# Reshaping a nanobody against a YCII-related protein

The target, a YCII-related domain-containing protein from Actinomycetota: MKYAMLIYGDDSQWVDLPGEEKVKLRAEEMPRWVALFEELQKADPDVSGHELDGRTTAKVVRVRDGERIVTDGPFAETKEVVGGVFLADLPDLDEAIRLASQIPVAEMGSIEIRPVVQ

The starting nanobody: EVQLLESGGGLVQPGGSLRLSCAASGRDFLLIRMAWFRQAPGKERELVSEINYKGSTDYADSVKGRFTISRDNSKNTLYLQMNSLKPEDTAVYYCNAAVLGRWIFSDYWGQGTLVTVSS

Computed backbone of the complex, before any changes:
């Protein structure tokens, strides 16, 4: 079954870190990402991840009474915003939860998992 | 942001060799892995070979012993040495990179390079 995994996080602490610290923190996560990537690829060779640009690049579009309304920023002003997405064909929801729990961001942010309608 | 550009494809006779290159431009080397995929007409895209950031490699059974993946980090370039080519190796070959970002990995794909193995 195909699942969407939506990655939510708060980058307010990250953006102010020195570049050297950012590189160090990501390098520390790399072995976990390699292991997780291998599991995802085995389950779905076509799995891909897509990181979204920062919250200030977001546009929200609505149509009300025939009028297009465009606003800046994410849909809701929240501490965590969507920063990325996986789509993966996985055996079941329990496996999707197990793999999502291995995403490093899950320790400080949130992973929302939803089945894709067939 | 990473851009991938493949080169080295072409027409070759069975038993011949080609070396594919993929030049990566953009950021410095938080690459989870780089890989070669291929897609023959009417078939699904398949993984050919991959190399992770520590240099560990893996190969599809159909190419083991004939293809060698390698990476030159000083030039940000991925290679695929293809020896003992067969008609079944005819495909568009794509460079792929899984890049570690802030939250997630992202996939980047090249435009592909055509390899034709024919008499």
């Amino acid at each position: 079954m195909k699942y969407a995994m939506l990655i939510y996080g708060d980058d307010s602490q990250w953006v102010d870190l020195p570049g050297e610290e950012k590189v160090k923190l990501r390098a520390e996560e790399m072995p976990r990402w390699v292991a997780l990537f291998e599991e995802l690829q085995k389950a779905d060779p076509d799995v891909s991840g897509h990181e979204l640009d920062g919250r200030t690049t977001a546009k929200v579009v609505r149509v009300r009474d025939g009028e297009r309304i465009v606003t800046d920023g994410p849909f809701a002003e929240t501490k965590e915003v969507v920063g990325g997405v996986f789509l993966a064909d996985l055996p079941d929801l329990d496996e999707a939860i197990r793999l999502a729990s291995q995403i490093p961001v899950a320790e400080m942010g949130s992973i929302e998992i939803r089945p894709v309608v067939q | 942001e990473v851009q991938l550009l493949e080169s080295g494809g072409g027409l070759v006779q069975p038993g011949g060799s080609l070396r594919l290159s993929c030049a990566a431009s953009g950021r410095d080397f938080l690459l989870i892995r780089m890989a070669w995929f291929r897609q023959a007409p009417g078939k699904e895209r398949e993984l050919v070979s991959e190399i992770n950031y520590k240099g560990s490699t893996d190969y599809a059974d159909s190419v083991k012993g004939r293809f060698t993946i390698s990476r030159d980090n000083s030039k940000n370039t991925l290679y695929l040495q293809m020896n003992s080519l067969k008609p079944e190796d005819t495909a568009v070959y794509y460079c792929n990179a899984a890049v570690l970002g802030r939250w997630i990995f992202s996939d980047y794909w090249g435009q592909g390079t055509l390899v034709t193995v024919s008499s």

The site combined a helical face, carrying target R26, M30, W33, V34 and F37, with a neighbouring strand running from S48 to E51. The nanobody's CDR1 and CDR2 lay against the helix, while CDR3 followed the strand and reached toward target I7, W14 and F86.

Every structure and outcome here was computed, and none was measured. Numbering is sequential along each chain rather than by an antibody scheme. Each mutant was made from, and compared with, the best design so far, called the parent.

## L30S/R33I/W103R

L30S/R33I/W103R was probably a better binder than the start. In CDR1, S30 gave up leucine's contacts with target R26 and M30, while I33 traded a hydrogen bond to target Q41 for packing on V34, keeping F37. In CDR3, tryptophan had lain against target residues including the acidic D10, D11 and E51. Arginine instead ran along target W14 and L25 and formed a salt bridge with E29.

A cation plausibly suited this acidic neighbourhood, and isoleucine the greasy helix, although the gain could not be assigned to one replacement. This mutant became the parent.

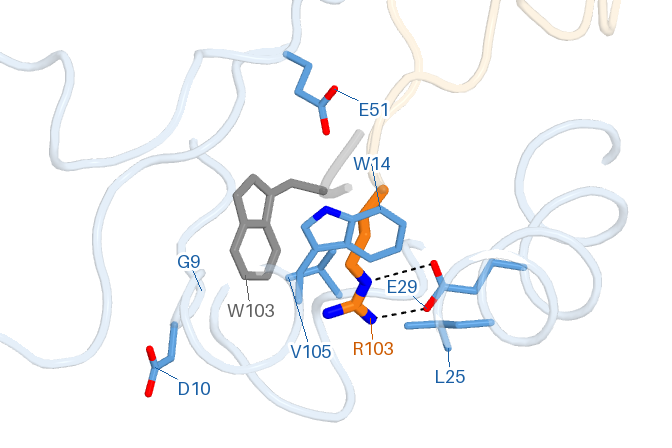
W103R near target W14, L25 and E29, with the old side chain gray, the new one orange and target residues blue. Each close-up shows one of several predicted models, with close polar atoms joined by dashes; some don't hold up in repeat predictions, and the text doesn't count them.

## N52D/Y53S/R103F

The affinity of N52D/Y53S/R103F was estimated to be far below the parent's, and no reliable complex emerged. N52 had only grazed the target, but Y53 had covered target M30 and V34, and R103 had paired with E29. Losing a ring and a salt bridge together may have been too much.

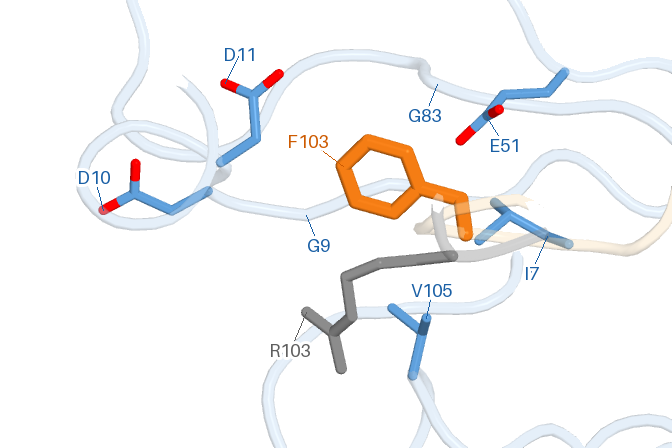
R103F with target D10, D11, E51 and V105.

## I33L

With I33L, binding was likely to be poorer. Leucine kept target F37 but moved from V34 toward E38, and binder F105 also lost V34. New contacts elsewhere, including a hydrogen bond from binder S30 to target R26, did not compensate. Since the residues are isomers, I inferred that isoleucine's branching fitted the helix better.

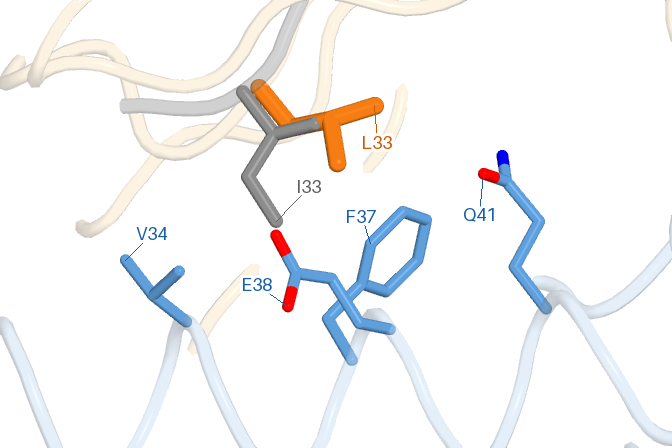
I33L beside target V34, F37 and E38.

## I33L/Y53K/R103L

I'd call I33L/Y53K/R103L a heavy predicted loss, with no dependable placement on the target. Besides repeating I33L, it put a charge where tyrosine had covered target M30 and V34, and removed the cation that had met E29. Each could have contributed.

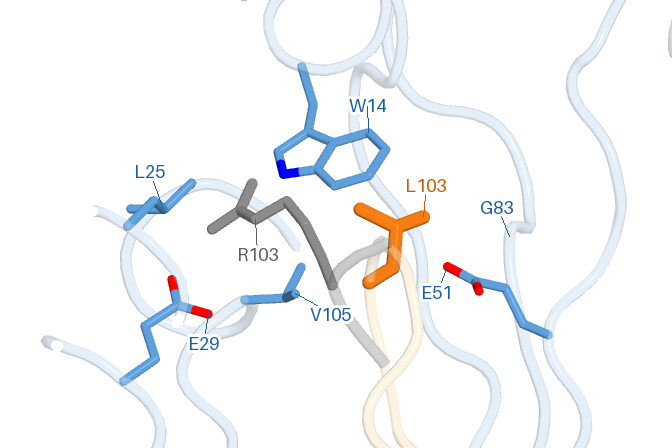
R103L with target W14, L25 and E29.

## S30I/G101Q/S106G

Modelled binding under S30I/G101Q/S106G was badly impaired. I30 restored packing on target R26 and M30, and Q101 kept glycine's backbone hydrogen bond to R26. G106, however, lost serine's hydrogen bond to the backbone of target E51, and binder D107 came off target S48. CDR3 may have loosened along the strand, but the culprit was not isolated.

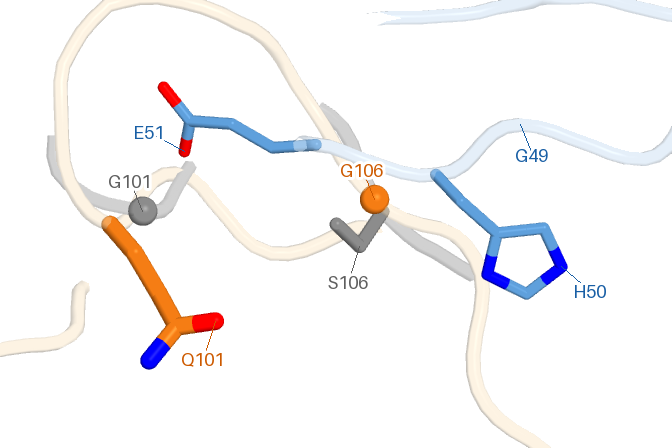
S106G and G101Q, with target G49, H50 and E51.

## G101R/S106G/D107I

G101R/S106G/D107I was probably a neutral change. R101 kept the backbone bond to target R26, and G106 again lost the bond to E51. I107 lost one of aspartate's hydrogen bonds to target G49 but kept the backbone pairing, and its packing extended from F37 and S48 to V47 and G49.

That packing may have offset the losses. Evidently neither G101 nor S106 was indispensable in this combination. The parent stayed.

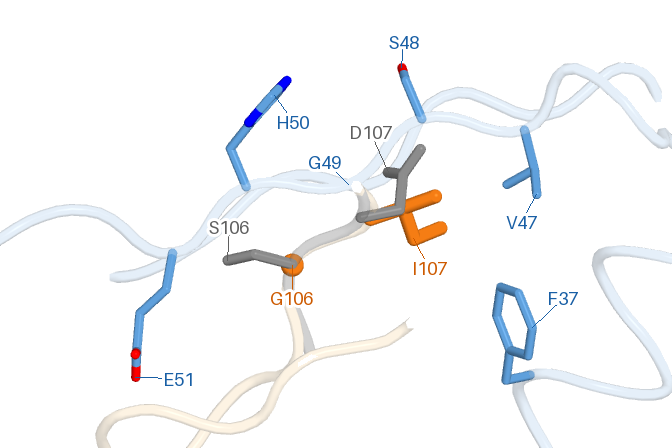
D107I and S106G along target V47 to E51, with F37 nearby.

## Y53F

The Y53F mutant's estimated affinity fell far below the parent's. Phenylalanine sat on target M30 and V34 just as tyrosine had, and no hydrogen bond from the missing hydroxyl had been apparent. The contacts did not explain this result, which cautions against treating the two rings as interchangeable.

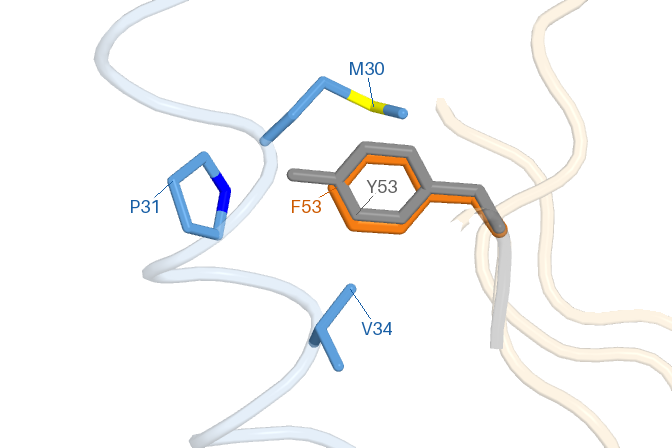
Y53F against target M30, P31 and V34.

## I33P/F105A

Making I33P/F105A was likely to weaken binding greatly, and the nanobody could not be placed with confidence. I33 and F105 had both covered target V34 and F37, with F105 also reaching W33. Alanine probably left that hydrophobic surface bare, while proline may have distorted the end of CDR1.

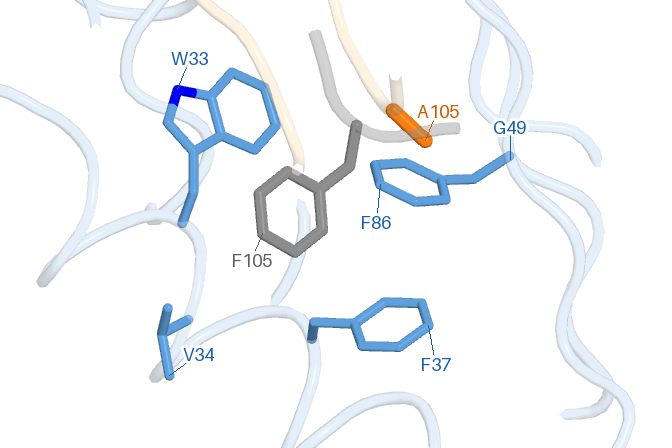
F105A with target W33, V34, F37 and F86.

## N52D/D107T

I'd call N52D/D107T a large predicted win. In CDR3, T107 kept aspartate's packing on target F37 and S48 and its hydrogen bonds to G49. In CDR2, D52 put a negative charge near target E38, ordinarily a liability. Binder R102 gained a backbone bond to target R26, and framework F37 reached target Q41.

A neutral threonine may have sat more comfortably against the target's F37 ring, but the contacts explained little of so large a gain. Both replacements were carried into the new parent.

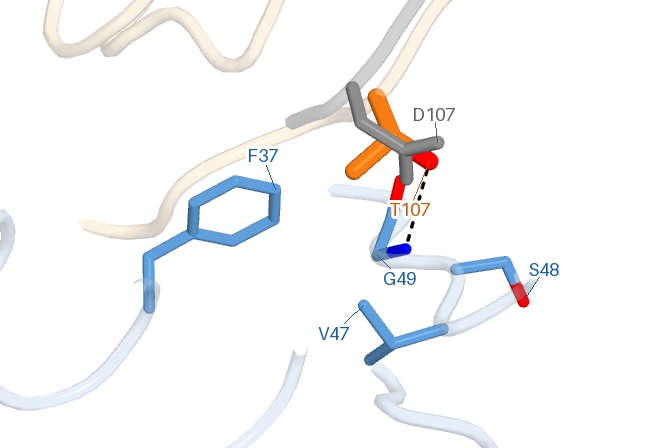
D107T beside target F37, S48 and G49.

## R103F/I104L

Predicted binding under R103F/I104L was preserved. F103 lost the salt bridge to target E29 and lay against D10, D11 and W14. L104 kept most of isoleucine's pocket, including target I7, G84 and F86, and added W33 and V105. Both retained backbone bonds to target E51.

The salt bridge was therefore not essential here, perhaps because new packing replaced it. The parent was kept.

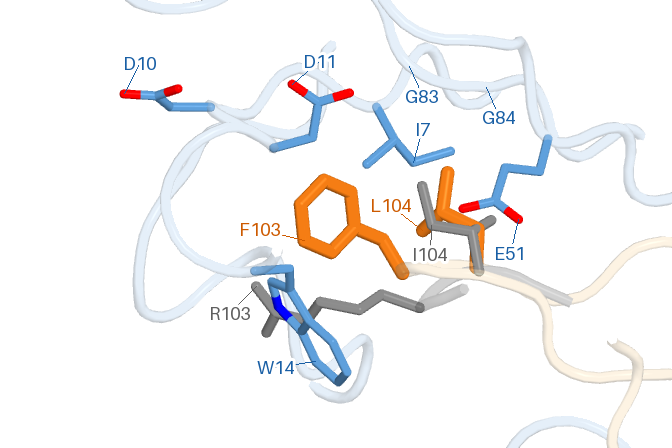
I104L and R103F among target I7, D10, D11, W14 and E51.

## R103N

R103N was probably a worse binder. Asparagine kept the backbone bond to target E51 and touched V105, but lost W14, L25 and the E29 salt bridge. Binder I104 also lost its bond to E51. A short neutral side chain apparently supplied neither arginine's charge pairing nor the packing of a ring.

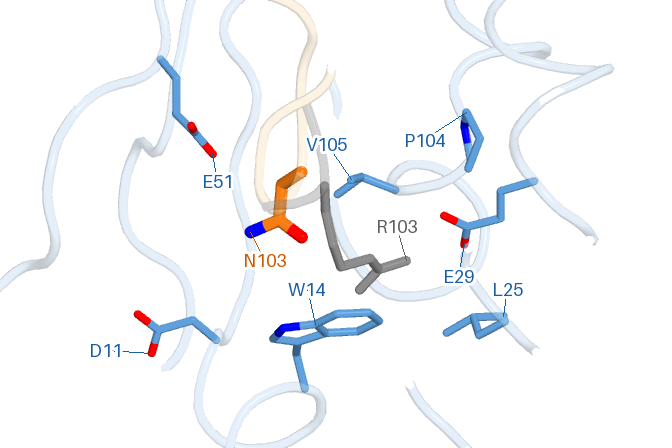
R103N with target W14, L25, E29 and V105.

## L31V

The affinity of L31V was estimated to be higher than the parent's. Both leucine and valine merely brushed target M30, and the only other change was a lost backbone bond from binder R103 to target W33. The contacts offered no explanation, though an effect on CDR1's shape was conceivable. V31 was carried forward.

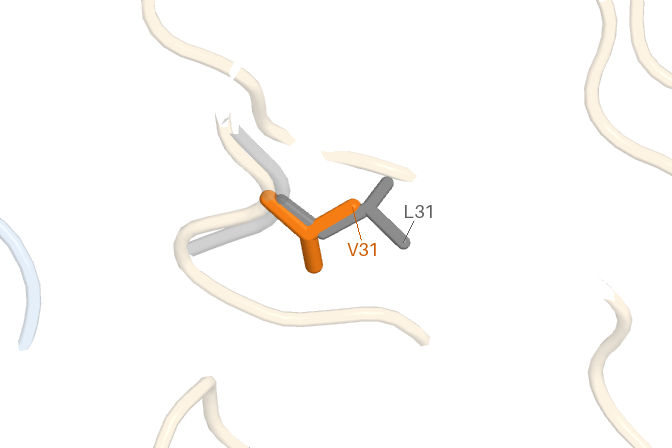
L31V, with no target residue close enough to be drawn.

## R103Y/T107E

With R103Y/T107E, binding was likely to be much poorer. Y103 left target W14, L25 and E29 for G9, G83 and a hydrogen bond to D11. E107 kept only target F37, losing S48 and the hydrogen bonds to G49. Since a ring at 103 had been tolerated alongside I104L, I suspected the broken strand pairing, although the pair was not separated.

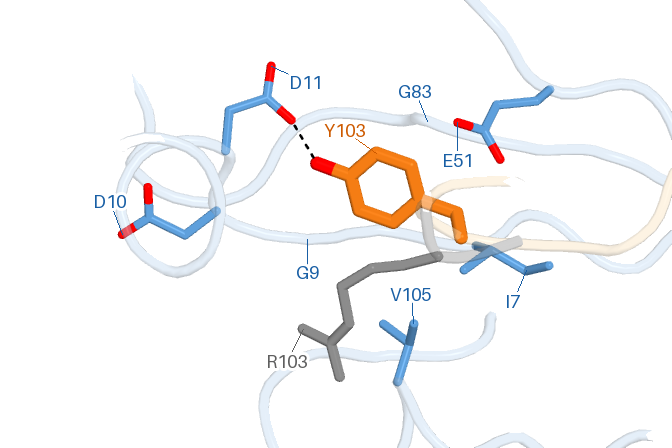
R103Y near target G9, D11, G83 and V105.

## D52F

I'd count D52F as a predicted loss. It removed the like-charge approach to target E38, but phenylalanine then leaned on E38 and lost aspartate's contact with V34. Binder I33, F37 and R102 each lost a contact too. The ring may have been too bulky, nudging the nanobody out of position.

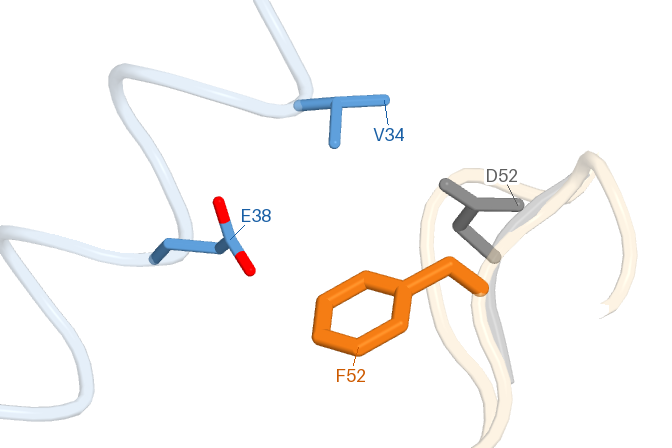
D52F beside target V34 and E38.

## R103L/T107Q

Computed binding under R103L/T107Q was severely impaired. L103 touched target G83 but gave up W14, L25, V105 and E29. Q107 found hydrogen bonds to target Q41, P45, V47 and S48, yet lost the pairing with G49. The new bonds apparently could not make up for disturbing both ends of this CDR3 segment.

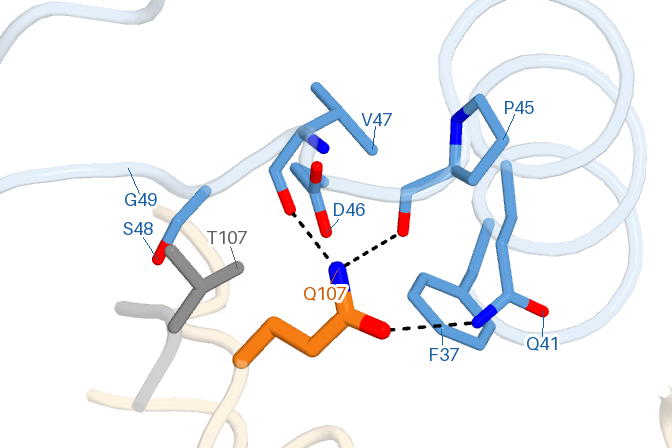
T107Q with target F37, Q41 and P45 to G49.

## S30Y/Y53V

S30Y/Y53V was probably a weaker binder. Y30 hydrogen-bonded to target R26, as the parent's serine did, and also stacked against it. V53 hardly reached target M30 and V34, which tyrosine had covered, and binder D52 lost V34 as well. Thinner coverage of the helix probably outweighed any gain at R26.

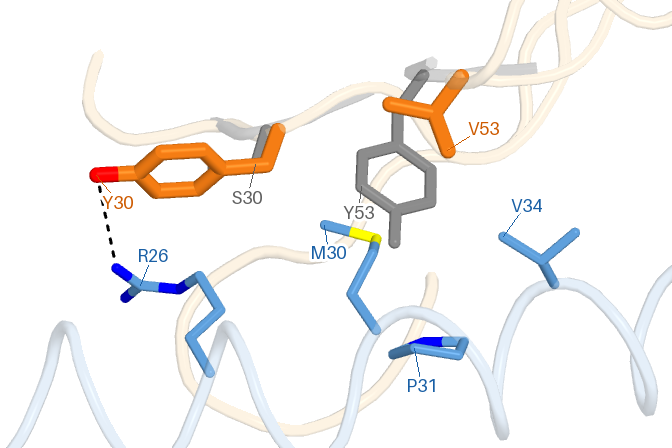
S30Y and Y53V along target R26, M30, P31 and V34.

## R103G/T107D

The R103G/T107D mutant's affinity was estimated to be far lower than the parent's. Glycine lost arginine's packing, salt bridge and backbone bond to target E51. D107 kept the G49 hydrogen bonds but came away from target F37. A new salt bridge between binder R102 and target E51 did not rescue it. An emptied site at 103 and the returning charge at 107 were both plausible causes.

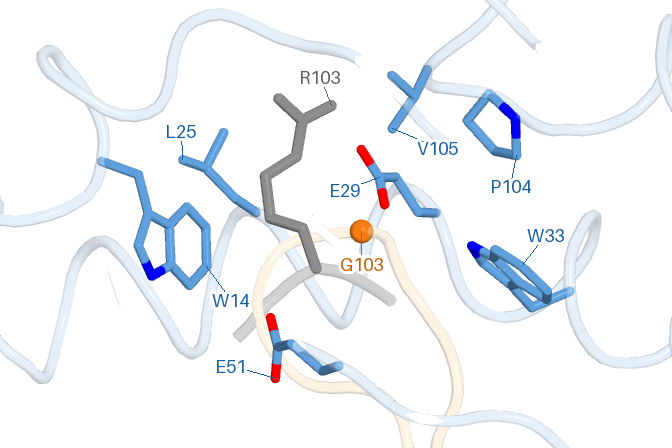
R103G with target W14, L25, E29 and W33.

## G101S/F105R

Introducing G101S/F105R was likely to make binding far poorer, and no credible complex formed. G101 had bonded to target R26 through its backbone, as other residues there also could. F105 had nestled among target W33, F37, L40 and F86, so forcing a charge into that hydrophobic hollow seemed the likelier cause.

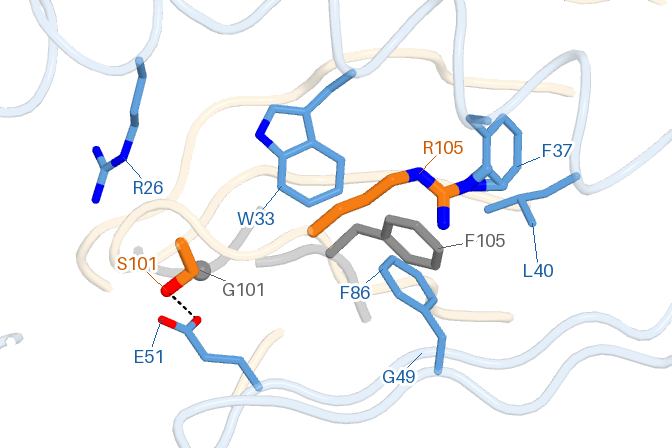
F105R and G101S with target R26, W33, F37, L40 and F86.

## I104N

I'd call I104N a predicted setback. Asparagine kept target I7, E51 and G84 and added a hydrogen bond to the backbone of G83, but lost F86. That bond probably did not repay the cost of placing an amide in a largely nonpolar pocket.

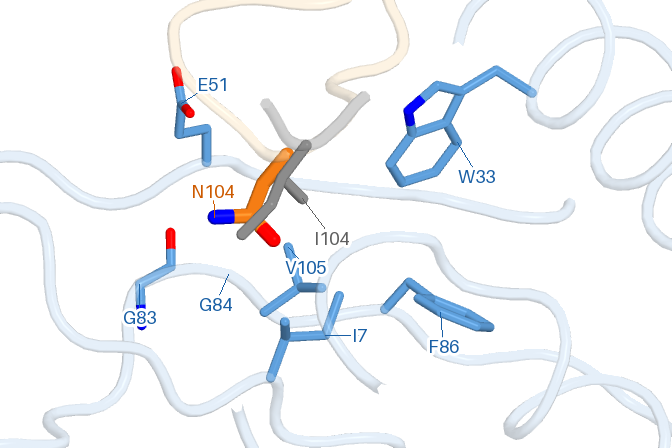
I104N among target I7, E51, G83, G84 and F86.

## The final design

The best design carried L30S/L31V/R33I/N52D/W103R/D107T. It was predicted to bind far better than the start, with a confidently modelled interface.

Its sequence: EVQLLESGGGLVQPGGSLRLSCAASGRDFSVIIMAWFRQAPGKERELVSEIDYKGSTDYADSVKGRFTISRDNSKNTLYLQMNSLKPEDTAVYYCNAAVLGRRIFSTYWGQGTLVTVSS

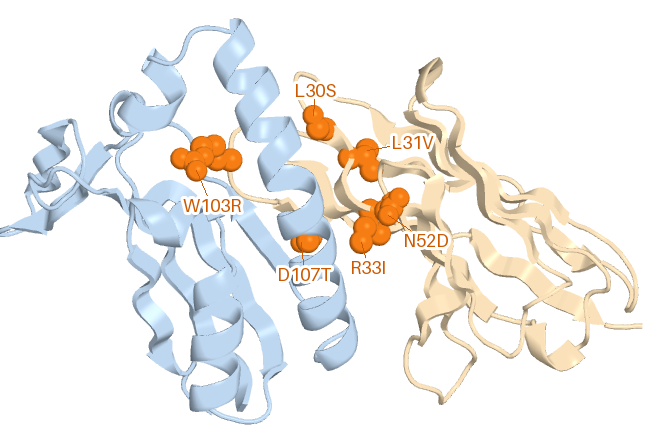
The final complex, with the target pale blue, the binder pale orange and side chains that differ from the start as orange spheres.

## What this target wants from a binder

The predictions favored a CDR3 with a hydrophobic core: isoleucine at 104, or possibly leucine, against target I7 and F86, and phenylalanine at 105 against target W33 and F37. Asparagine at 104 was disfavored, as were both mutants that replaced F105.

At 103, they favored arginine, which packed on target W14 and L25 and paired with E29. Phenylalanine was tolerated together with L104, whereas mutants with smaller residues fared worse. At 107, the best design had a compact, neutral threonine with its backbone paired to target G49. Mutants with glutamate or glutamine there lost that pairing.

On the helix, the predictions favored isoleucine over leucine at 33, tyrosine over even phenylalanine at 53, and aspartate over a bulky ring at 52. Valine was preferred at 31 despite scarcely meeting the target. Overall, they favored keeping the hydrophobic surfaces covered and the strand paired, and extra hydrogen bonds did not make up for losing either.